Reading a nanobody interface on a restriction endonuclease

The target is a restriction endonuclease, a DNA-cutting enzyme, or possibly one domain of it: MKAGHLTLAKVDAMTGTEFEDLVASLCRRDGCTQVRRVGGANDNRADVVGRLPDGRSLVIQCKRYAPTSTIAIRELRDLLGAKVHFAADLAVLVTTTRFSSPSERFALEHGILAVHRDHLGL

The starting binder is a nanobody: QVQLVESGGGLVRTGGSLRLSCAASGSDSRIFHAKWYRQAPGLQREWIATIFSSGSTDYASSVEGRFTGSRENEETVYLYLNNLEPEDTAVYYCEVTILRTFRTYWGQGTQVTVSS

In silico complex, binder last:
């Protein structure tokens, strides 16, 4: 069966921009609307914004890092700033690497969804 | 669309053990993360454990070292209650967030009673 399926190895080899495009396309696959890439010179910017099928707004930051890296808590703090800036209902950090335990705890405490690429449903 | 089934509660003596189960079923039932809470009579619901999407766990100080949360698979999480004390008597609830939708669901609760 050849339906354009991506492997995790191919995801890990993507550029940051390609990873952002993938995440945006997966949001649309899952029924999100108003999905767009966002840019700017803002410390609190997100990479992708959209709206879930249930009406909740979301902001997404994408971090394509080496598998041996770990997402630090400051990355989640930056995303929290973006959540406030966009007045979003949900904030999601999607990454190709893993979260430290303090980062996972911080994310949960602040309504941030810490999503590893294994959970993208490719 | 998602149904949660909690089980494993019951009557146990002090020092005993139980395994609570929270199983999601339905058309979109993969668990992103889960939390366990408990509520003793007349008290507010108390957070006791989180099972993160990574499989990592975090615990309230009142239960750390005695309770262990884990994933069985994408649709089922457990809470192992060890060295139970009468103060652990409560209705235990799971709260799950579903992966594809990020919606949160609560179970109906399972009673744990620890006798002297």
């Amino acid at each position: 069966m050849k339906a354009g399926h991506l492997t995790l190895a191919k995801v890990d080899a993507m550029t940051g921009t390609e990873f952002e495009d993938l995440v945006a396309s997966l949001c649309r696959r899952d029924g999100c609307t108003q999905v767009r890439r966002v840019g700017g010179a803002n410390d609190n910017r997100a990479d992708v914004v959209g709206r879930l099928p249930d009406g909740r707004s979301l902001v997404i930051q994408c971090k394509r890092y080496a598998p041996t890296s770990t997402i630090a808590i400051r990355e989640l703090r930056d995303l929290l700033g973006a959540k406030v800036h966009f007045a979003a209902d949900l904030a999601v950090l999607v990454t190709t690497t893993r979260f430290s335990s303090p980062s996972e705890r911080f994310a949960l405490e602040h309504g941030i969804l810490a999503v590893h690429r294994d959970h993208l449903g490719l | 669309q998602v149904q949660l089934v909690e089980s494993g509660g019951g009557l146990v003596r002090t020092g005993g053990s139980l395994r609570l189960s929270c199983a999601a079923s339905g058309s979109d039932s993969r668990i992103f993360h889960a939390k366990w809470y408990r509520q003793a009579p007349g008290l507010q619901r108390e957070w006791i454990a989180t099972i993160f999407s990574s499989g990592s766990t975090d615990y309230a100080s009142s239960v750390e070292g005695r309770f262990t949360g884990s994933r069985e698979n994408e649709e089922t999480v457990y809470l192992y209650l060890n060295n139970l004390e009468p103060e652990d008597t409560a209705v235990y609830y799971c709260e799950v967030t579903i992966l594809r939708t990020f919606r949160t669901y609560w179970g109906q609760g399972t009673q744990v009673t620890v006798s002297s």

Numbering runs sequentially along each chain, not by an antibody scheme. All structures are models, and every statement about binding is a prediction drawn from them.

In CDR1, the binder's F32 lies against the target's strand at L113, A114 and V115. CDR2 faces the target helix bearing E104, R105 and L108. CDR3 reaches the target's D30, R56, L90, L113 and H119. Each mutant is compared with the working design, the best so far, which begins as this sequence.

Problem: In CDR3, T101 and F102 make backbone hydrogen bonds to the target's R56, and F102 rests on its L90 and L113. Following T101S+F102L, how does predicted binding compare?

Solution: It is far worse, and no reliable pose emerges. Smaller side chains may cover this greasy patch poorly, but neither substitution can be blamed alone.

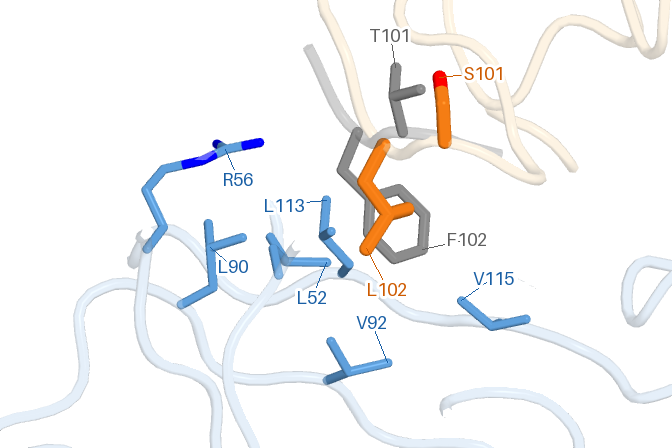
T101S+F102L near the target's R56, L90 and L113, with old side chains gray, new ones orange and target residues blue. Throughout, dashed lines are the polar contacts of just the one model drawn; the description keeps to bonds found in a majority of the models.

Problem: S53 in CDR2 hydrogen-bonds to the backbone of the target's A114. Does S53V improve predicted affinity?

Solution: No, it is poorer, and the placement is uncertain. Valine lacks a hydroxyl and adds branched bulk, probably a poor match for a polar backbone.

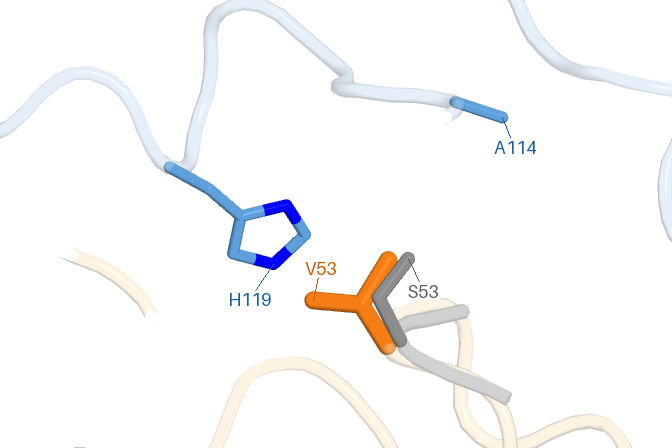
S53V beside the target's A114 and H119.

Problem: F52 in CDR2 lies across the target's E104, R105 and L108. Does F52H make the binder less effective in the model?

Solution: Yes, less effective, with no trustworthy pose. The smaller, more polar histidine likely covers the leucine and the charged residues' carbon stems less well.

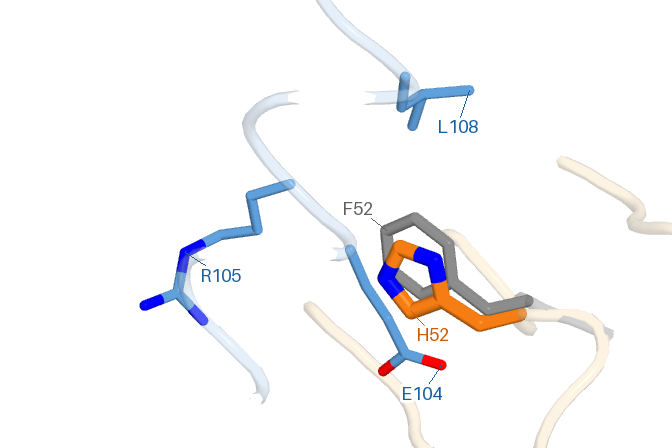
F52H with the target's E104, R105 and L108.

Problem: D28 in CDR1 has no steady contact with the target. How does D28P compare in predicted binding?

Solution: It binds better and becomes the working design. Proline makes no lasting contact either, so contacts cannot explain the gain. It may stiffen the loop or remove an unhelpful charge.

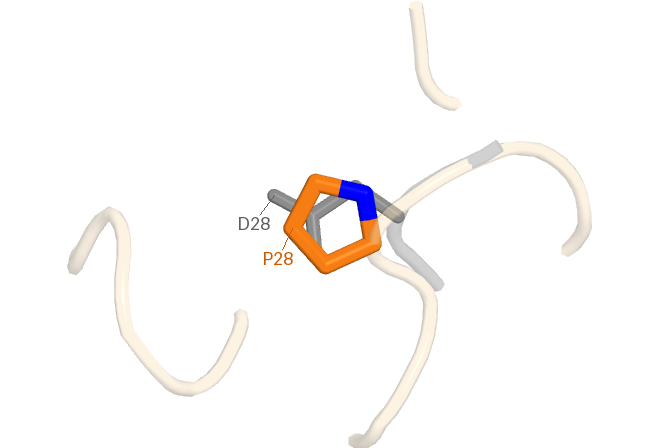
D28P, with no target residue close enough to draw.

Problem: D58 in CDR2 forms a salt bridge with the target's R105. Does D58F give better computed affinity?

Solution: No, poorer. The ring lies on the target's E104 and R105, while the binder's S53 gains contact with H119 and its S56 with E104. However, the binder's K35 leaves the target's L108 and its F52 leaves R105. This ring apparently fails to repay the lost bridge and packing.

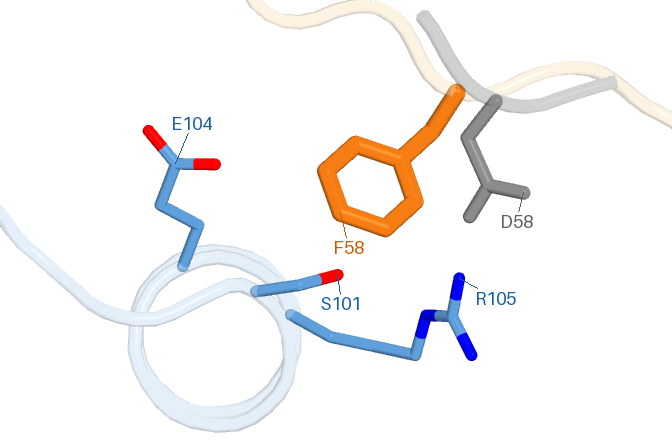
D58F near the target's S101, E104 and R105.

Problem: P28 has no steady partner, H33 in CDR1 grazes the target's L108, and F102 now rests on its L113 and V115 while still bonding to R56. Is P28D+H33P+F102L predicted to be less effective?

Solution: Yes, much less, and it finds no dependable pose. It undoes the helpful proline, constrains the backbone at 33 and removes the ring at 102, any of which could contribute.

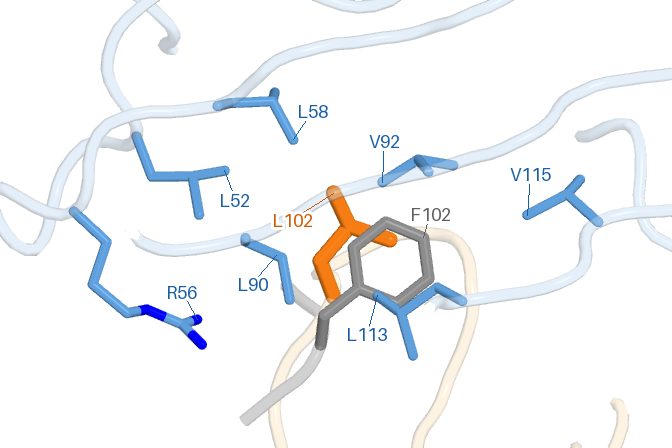
F102L among the target's L90, V92, L113 and V115.

Problem: H33 brushes the target's L108, and D58 pairs with its R105. Following H33L+D58F, where does modelled binding stand?

Solution: It is far worse, with no clear placement. D58F alone cost less, which suggests that leucine at 33 adds harm.

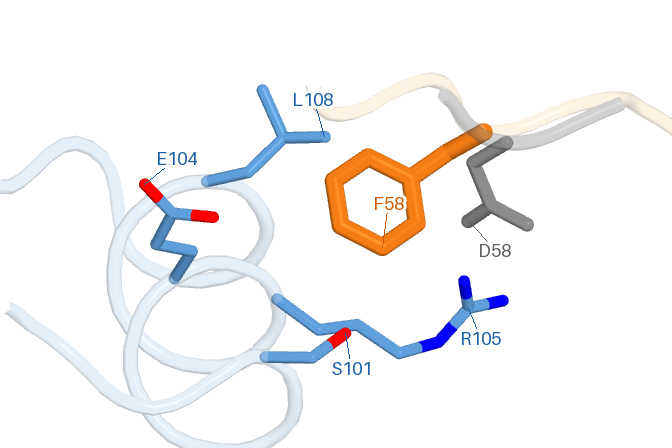
D58F with the target's E104, R105 and L108.

Problem: F52 covers the target's E104, R105 and L108. Does F52Y raise expected affinity?

Solution: No, it is about equal, so phenylalanine stays. Tyrosine touches the same residues, suggesting that the six-membered ring matters and the hydroxyl adds little.

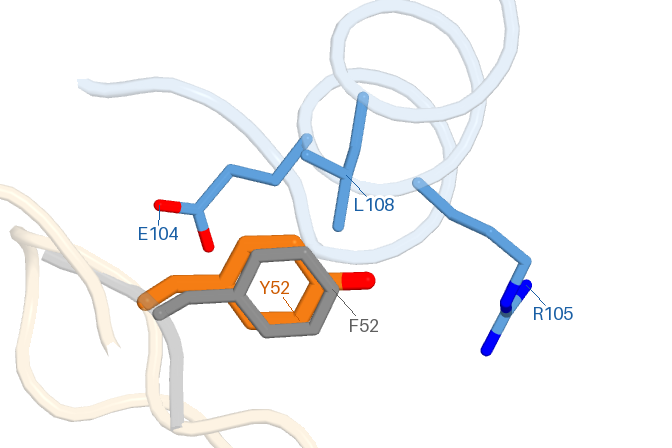
F52Y against the target's E104, R105 and L108.

Problem: Neither P28 nor T57 in CDR2 holds a steady target contact. Does P28D+T57V weaken predicted binding?

Solution: Yes, it is weaker. The new residues also lack stable contacts. Reversing the earlier gain at 28 may be explanation enough, leaving the effect of T57V unknown.

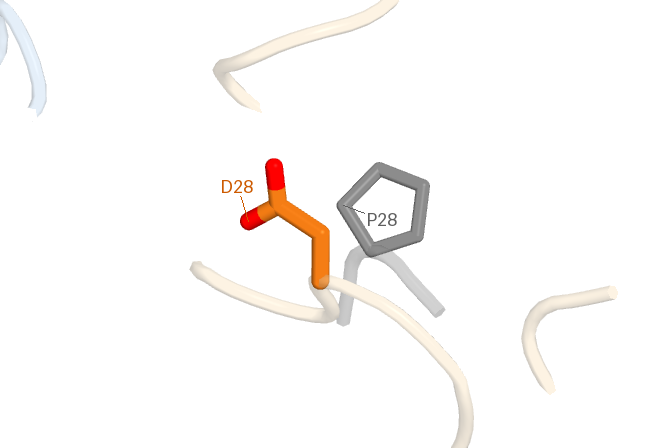
P28D, with no target residue near enough to show.

Problem: R103 in CDR3 only skims the target's D54 and R56. How does R103D fare in predicted binding?

Solution: It is far worse, and the pose is unresolved. Putting a negative charge near the target's D54 plausibly causes repulsion, so even a slight contact can restrict the choice of side chain.

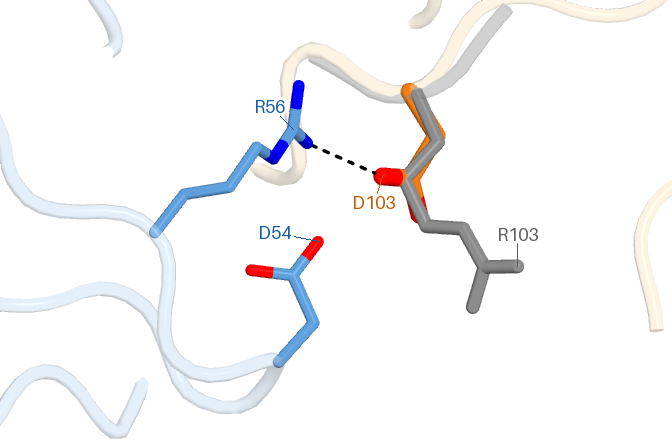
R103D near the target's D54 and R56.

Problem: The framework-edge residue K35, at the end of CDR1, rests on the target's L108, and R103 sits near its D54 and R56. Does K35G+R103E improve modelled affinity?

Solution: No, it is poorer. Glycine loses the leucine contact, and E103 brings like charge close to the target's D54. The binder's S53 and S56 gain hydrogen bonds to the target's A114 and E104, but its F102 loses V115. Repulsion and lost packing may both contribute.

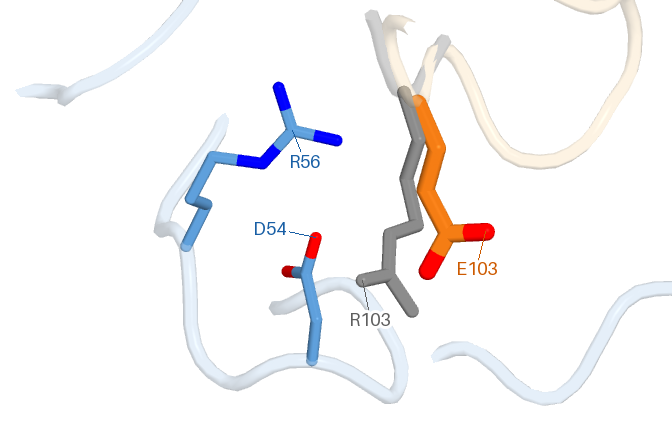
R103E beside the target's D54 and R56.

Problem: S54 in CDR2 bonds to the target's E104 through side chain and backbone, D58 pairs with its R105, and R103 grazes its D54 and R56. Is S54G+D58N+R103L expected to bind less effectively?

Solution: Yes, far less, without a convincing pose. Losing a hydroxyl and a salt bridge together could loosen CDR2, though the individual effects are unknown.

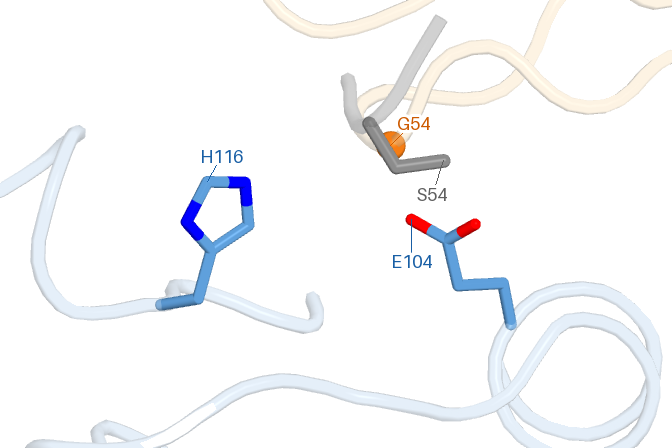
S54G near the target's E104 and H116.

Problem: S53 now lightly touches the target's E104, A114 and H119, while F102 bonds to its R56 and lies on L113 and V115. After S53M+F102R, how does computed binding compare?

Solution: It is far worse, and no firm placement is found. Methionine may crowd the serine's site, and arginine puts charge into a hydrophobic patch beside the target's own R56.

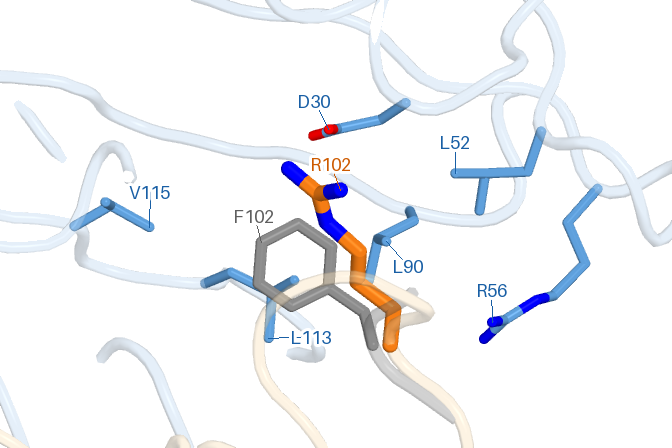
F102R with the target's R56, L90, L113 and V115.

Problem: F52 spans the target's E104, R105 and L108. R100 in CDR3 forms a salt bridge with the target's D30, close to its like-charged R29, and R103 skims its D54 and R56. Does F52Y+R100S+R103K bring better predicted affinity?

Solution: No, far poorer, with an uncertain pose. F52Y was neutral alone, so suspicion falls on CDR3, where a small serine may offer nothing to replace arginine's contact with the target's D30.

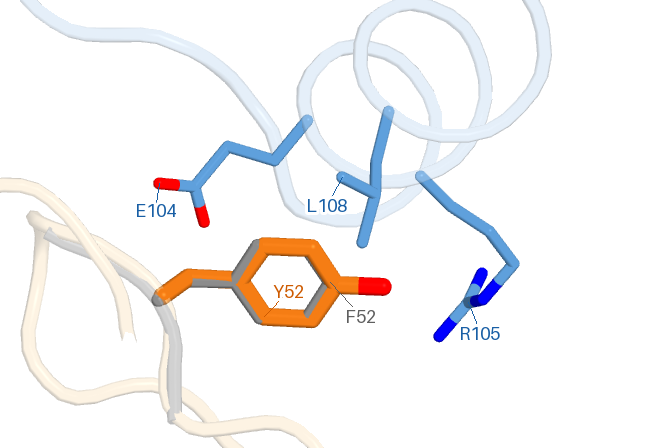
F52Y facing the target's E104, R105 and L108.

Problem: F32 lies on the target's L113, A114 and V115, F52 on its E104, R105 and L108, and F102 on its L113 and V115. Does F32A+F52L+F102H reduce modelled binding?

Solution: Yes, greatly, and no credible pose remains. Each ring gives way to something smaller or more polar, probably stripping away much of the hydrophobic contact.

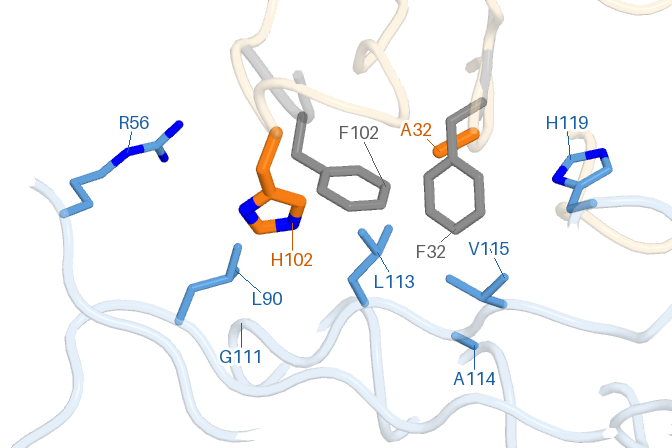
F102H and F32A around the target's L113, A114 and V115.

Problem: H33 grazes the target's L108, D58 pairs with its R105, and F102 contacts its R56, L113 and V115. How does H33L+D58F+F102L compare in the prediction?

Solution: It binds far worse, with no dependable placement. H33L+D58F already fared as badly, so this reveals little about F102L.

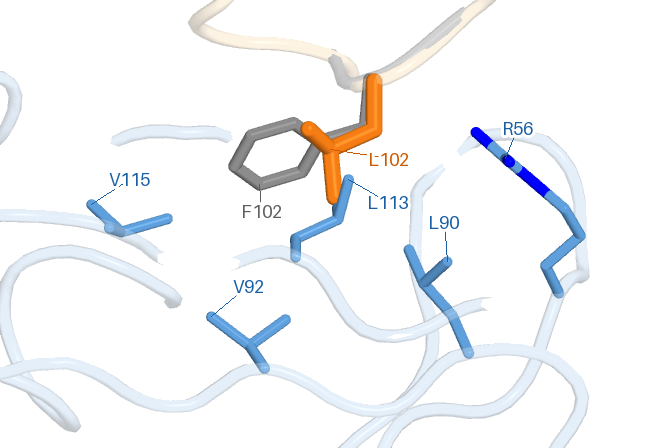
F102L, laid onto the earlier design's pose, near the target's L90, L113 and V115.

Problem: F32 rests on the target's L113, A114 and V115, and D58 bridges to its R105. Does F32H+D58W give better predicted affinity?

Solution: Yes, far better, and this becomes the working design. H32 keeps contact with the target's L113 and A114 and hydrogen-bonds to the A114 backbone, which phenylalanine's ring cannot do. W58 lies against the target's R105, where its broad indole may suit arginine better than phenylalanine did. The binder's F102 gains the target's V92, while its K35 loses L108. Neither substitution earns sole credit, but the salt bridge is evidently dispensable here.

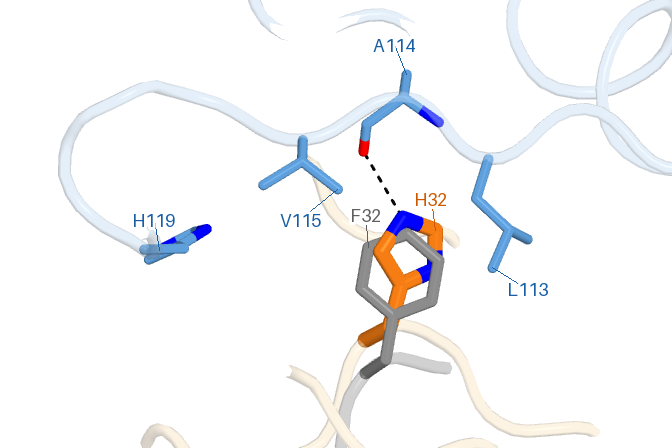
F32H with the target's L113, A114, V115 and H119.

Problem: R100 pairs with the target's D30 near R29, T101 makes a backbone bond to its R56, and R103 brushes its D54 and R56. Is R100Y+T101S+R103M predicted to be less effective?

Solution: No, more effective, and all three are carried forward. Y100 lies on the target's L26, D30 and V115, bonds to D30 through its own backbone, and hydrogen-bonds to the H119 backbone. The binder's S101 meets the target's D30 and P53, and M103 covers its L52, P53 and D54.

In CDR1, P28 now touches the target's D30, and R30 bonds to its H119 and G121 backbones. F102 gives up the target's R56 and V115. Broader packing and relief of repulsion from the target's R29 plausibly outweigh the losses, though the credit cannot be divided.

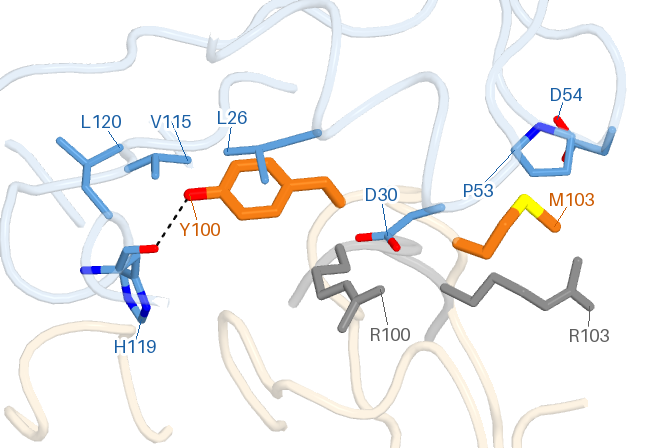
R100Y and R103M with the target's L26, D30, P53, D54 and H119.

Problem: K35 scarcely reaches the target's L108, L99 in CDR3 rests on its V115 and H119, and Y100 engages its L26, D30, V115 and H119. Following K35Y+L99F+Y100I, how does predicted binding compare?

Solution: It is far worse, with no reliable pose. Isoleucine lacks tyrosine's ring and hydroxyl, and the new rings at 35 and 99 may crowd the interface.

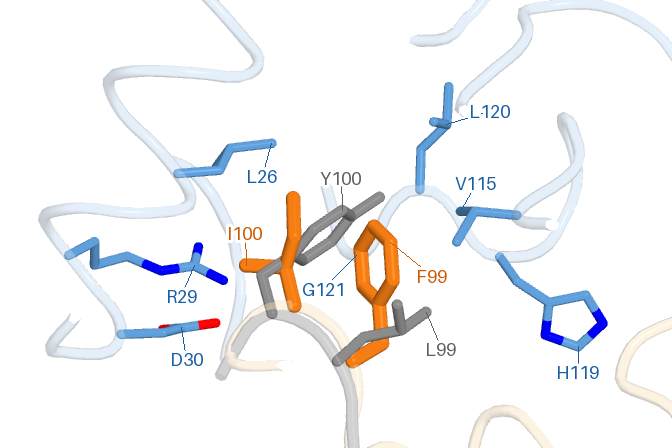
Y100I and L99F near the target's L26, D30, V115 and H119.

The best design carries D28P+F32H+D58W+R100Y+T101S+R103M. It has a confidently modelled interface and is predicted to bind far better than the start: QVQLVESGGGLVRTGGSLRLSCAASGSPSRIHHAKWYRQAPGLQREWIATIFSSGSTWYASSVEGRFTGSRENEETVYLYLNNLEPEDTAVYYCEVTILYSFMTYWGQGTQVTVSS

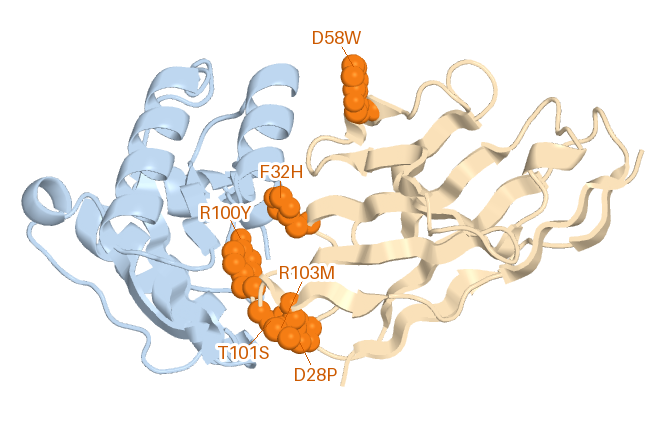
The final complex, with the target pale blue, the binder pale orange and side chains that differ from the start as orange spheres.

The predictions favor a hydrophobic anchor in CDR3. F102 ends up among the target's C27, C32, L52, L58, L90, V92 and L113, and every mutant replacing it fares far worse, though always alongside other substitutions. Around it, the favored set is leucine at 99, tyrosine at 100, serine at 101 and methionine at 103.

Along the target's E104, R105 and L108, the models favor phenylalanine or tyrosine at binder position 52, with small hydroxyl-bearing serines at 53, 54 and 56 bonding to E104. Tryptophan at 58 is favored together with histidine at 32, which bonds to the target's A114 backbone. Proline is preferred to aspartate at binder position 28.

The predictions argue against acidic residues at 103 near the target's D54, histidine at 52, valine at 53 and phenylalanine at 58. Overall, they favor close packing supported by hydrogen bonds to the target's backbone, even at the cost of salt bridges.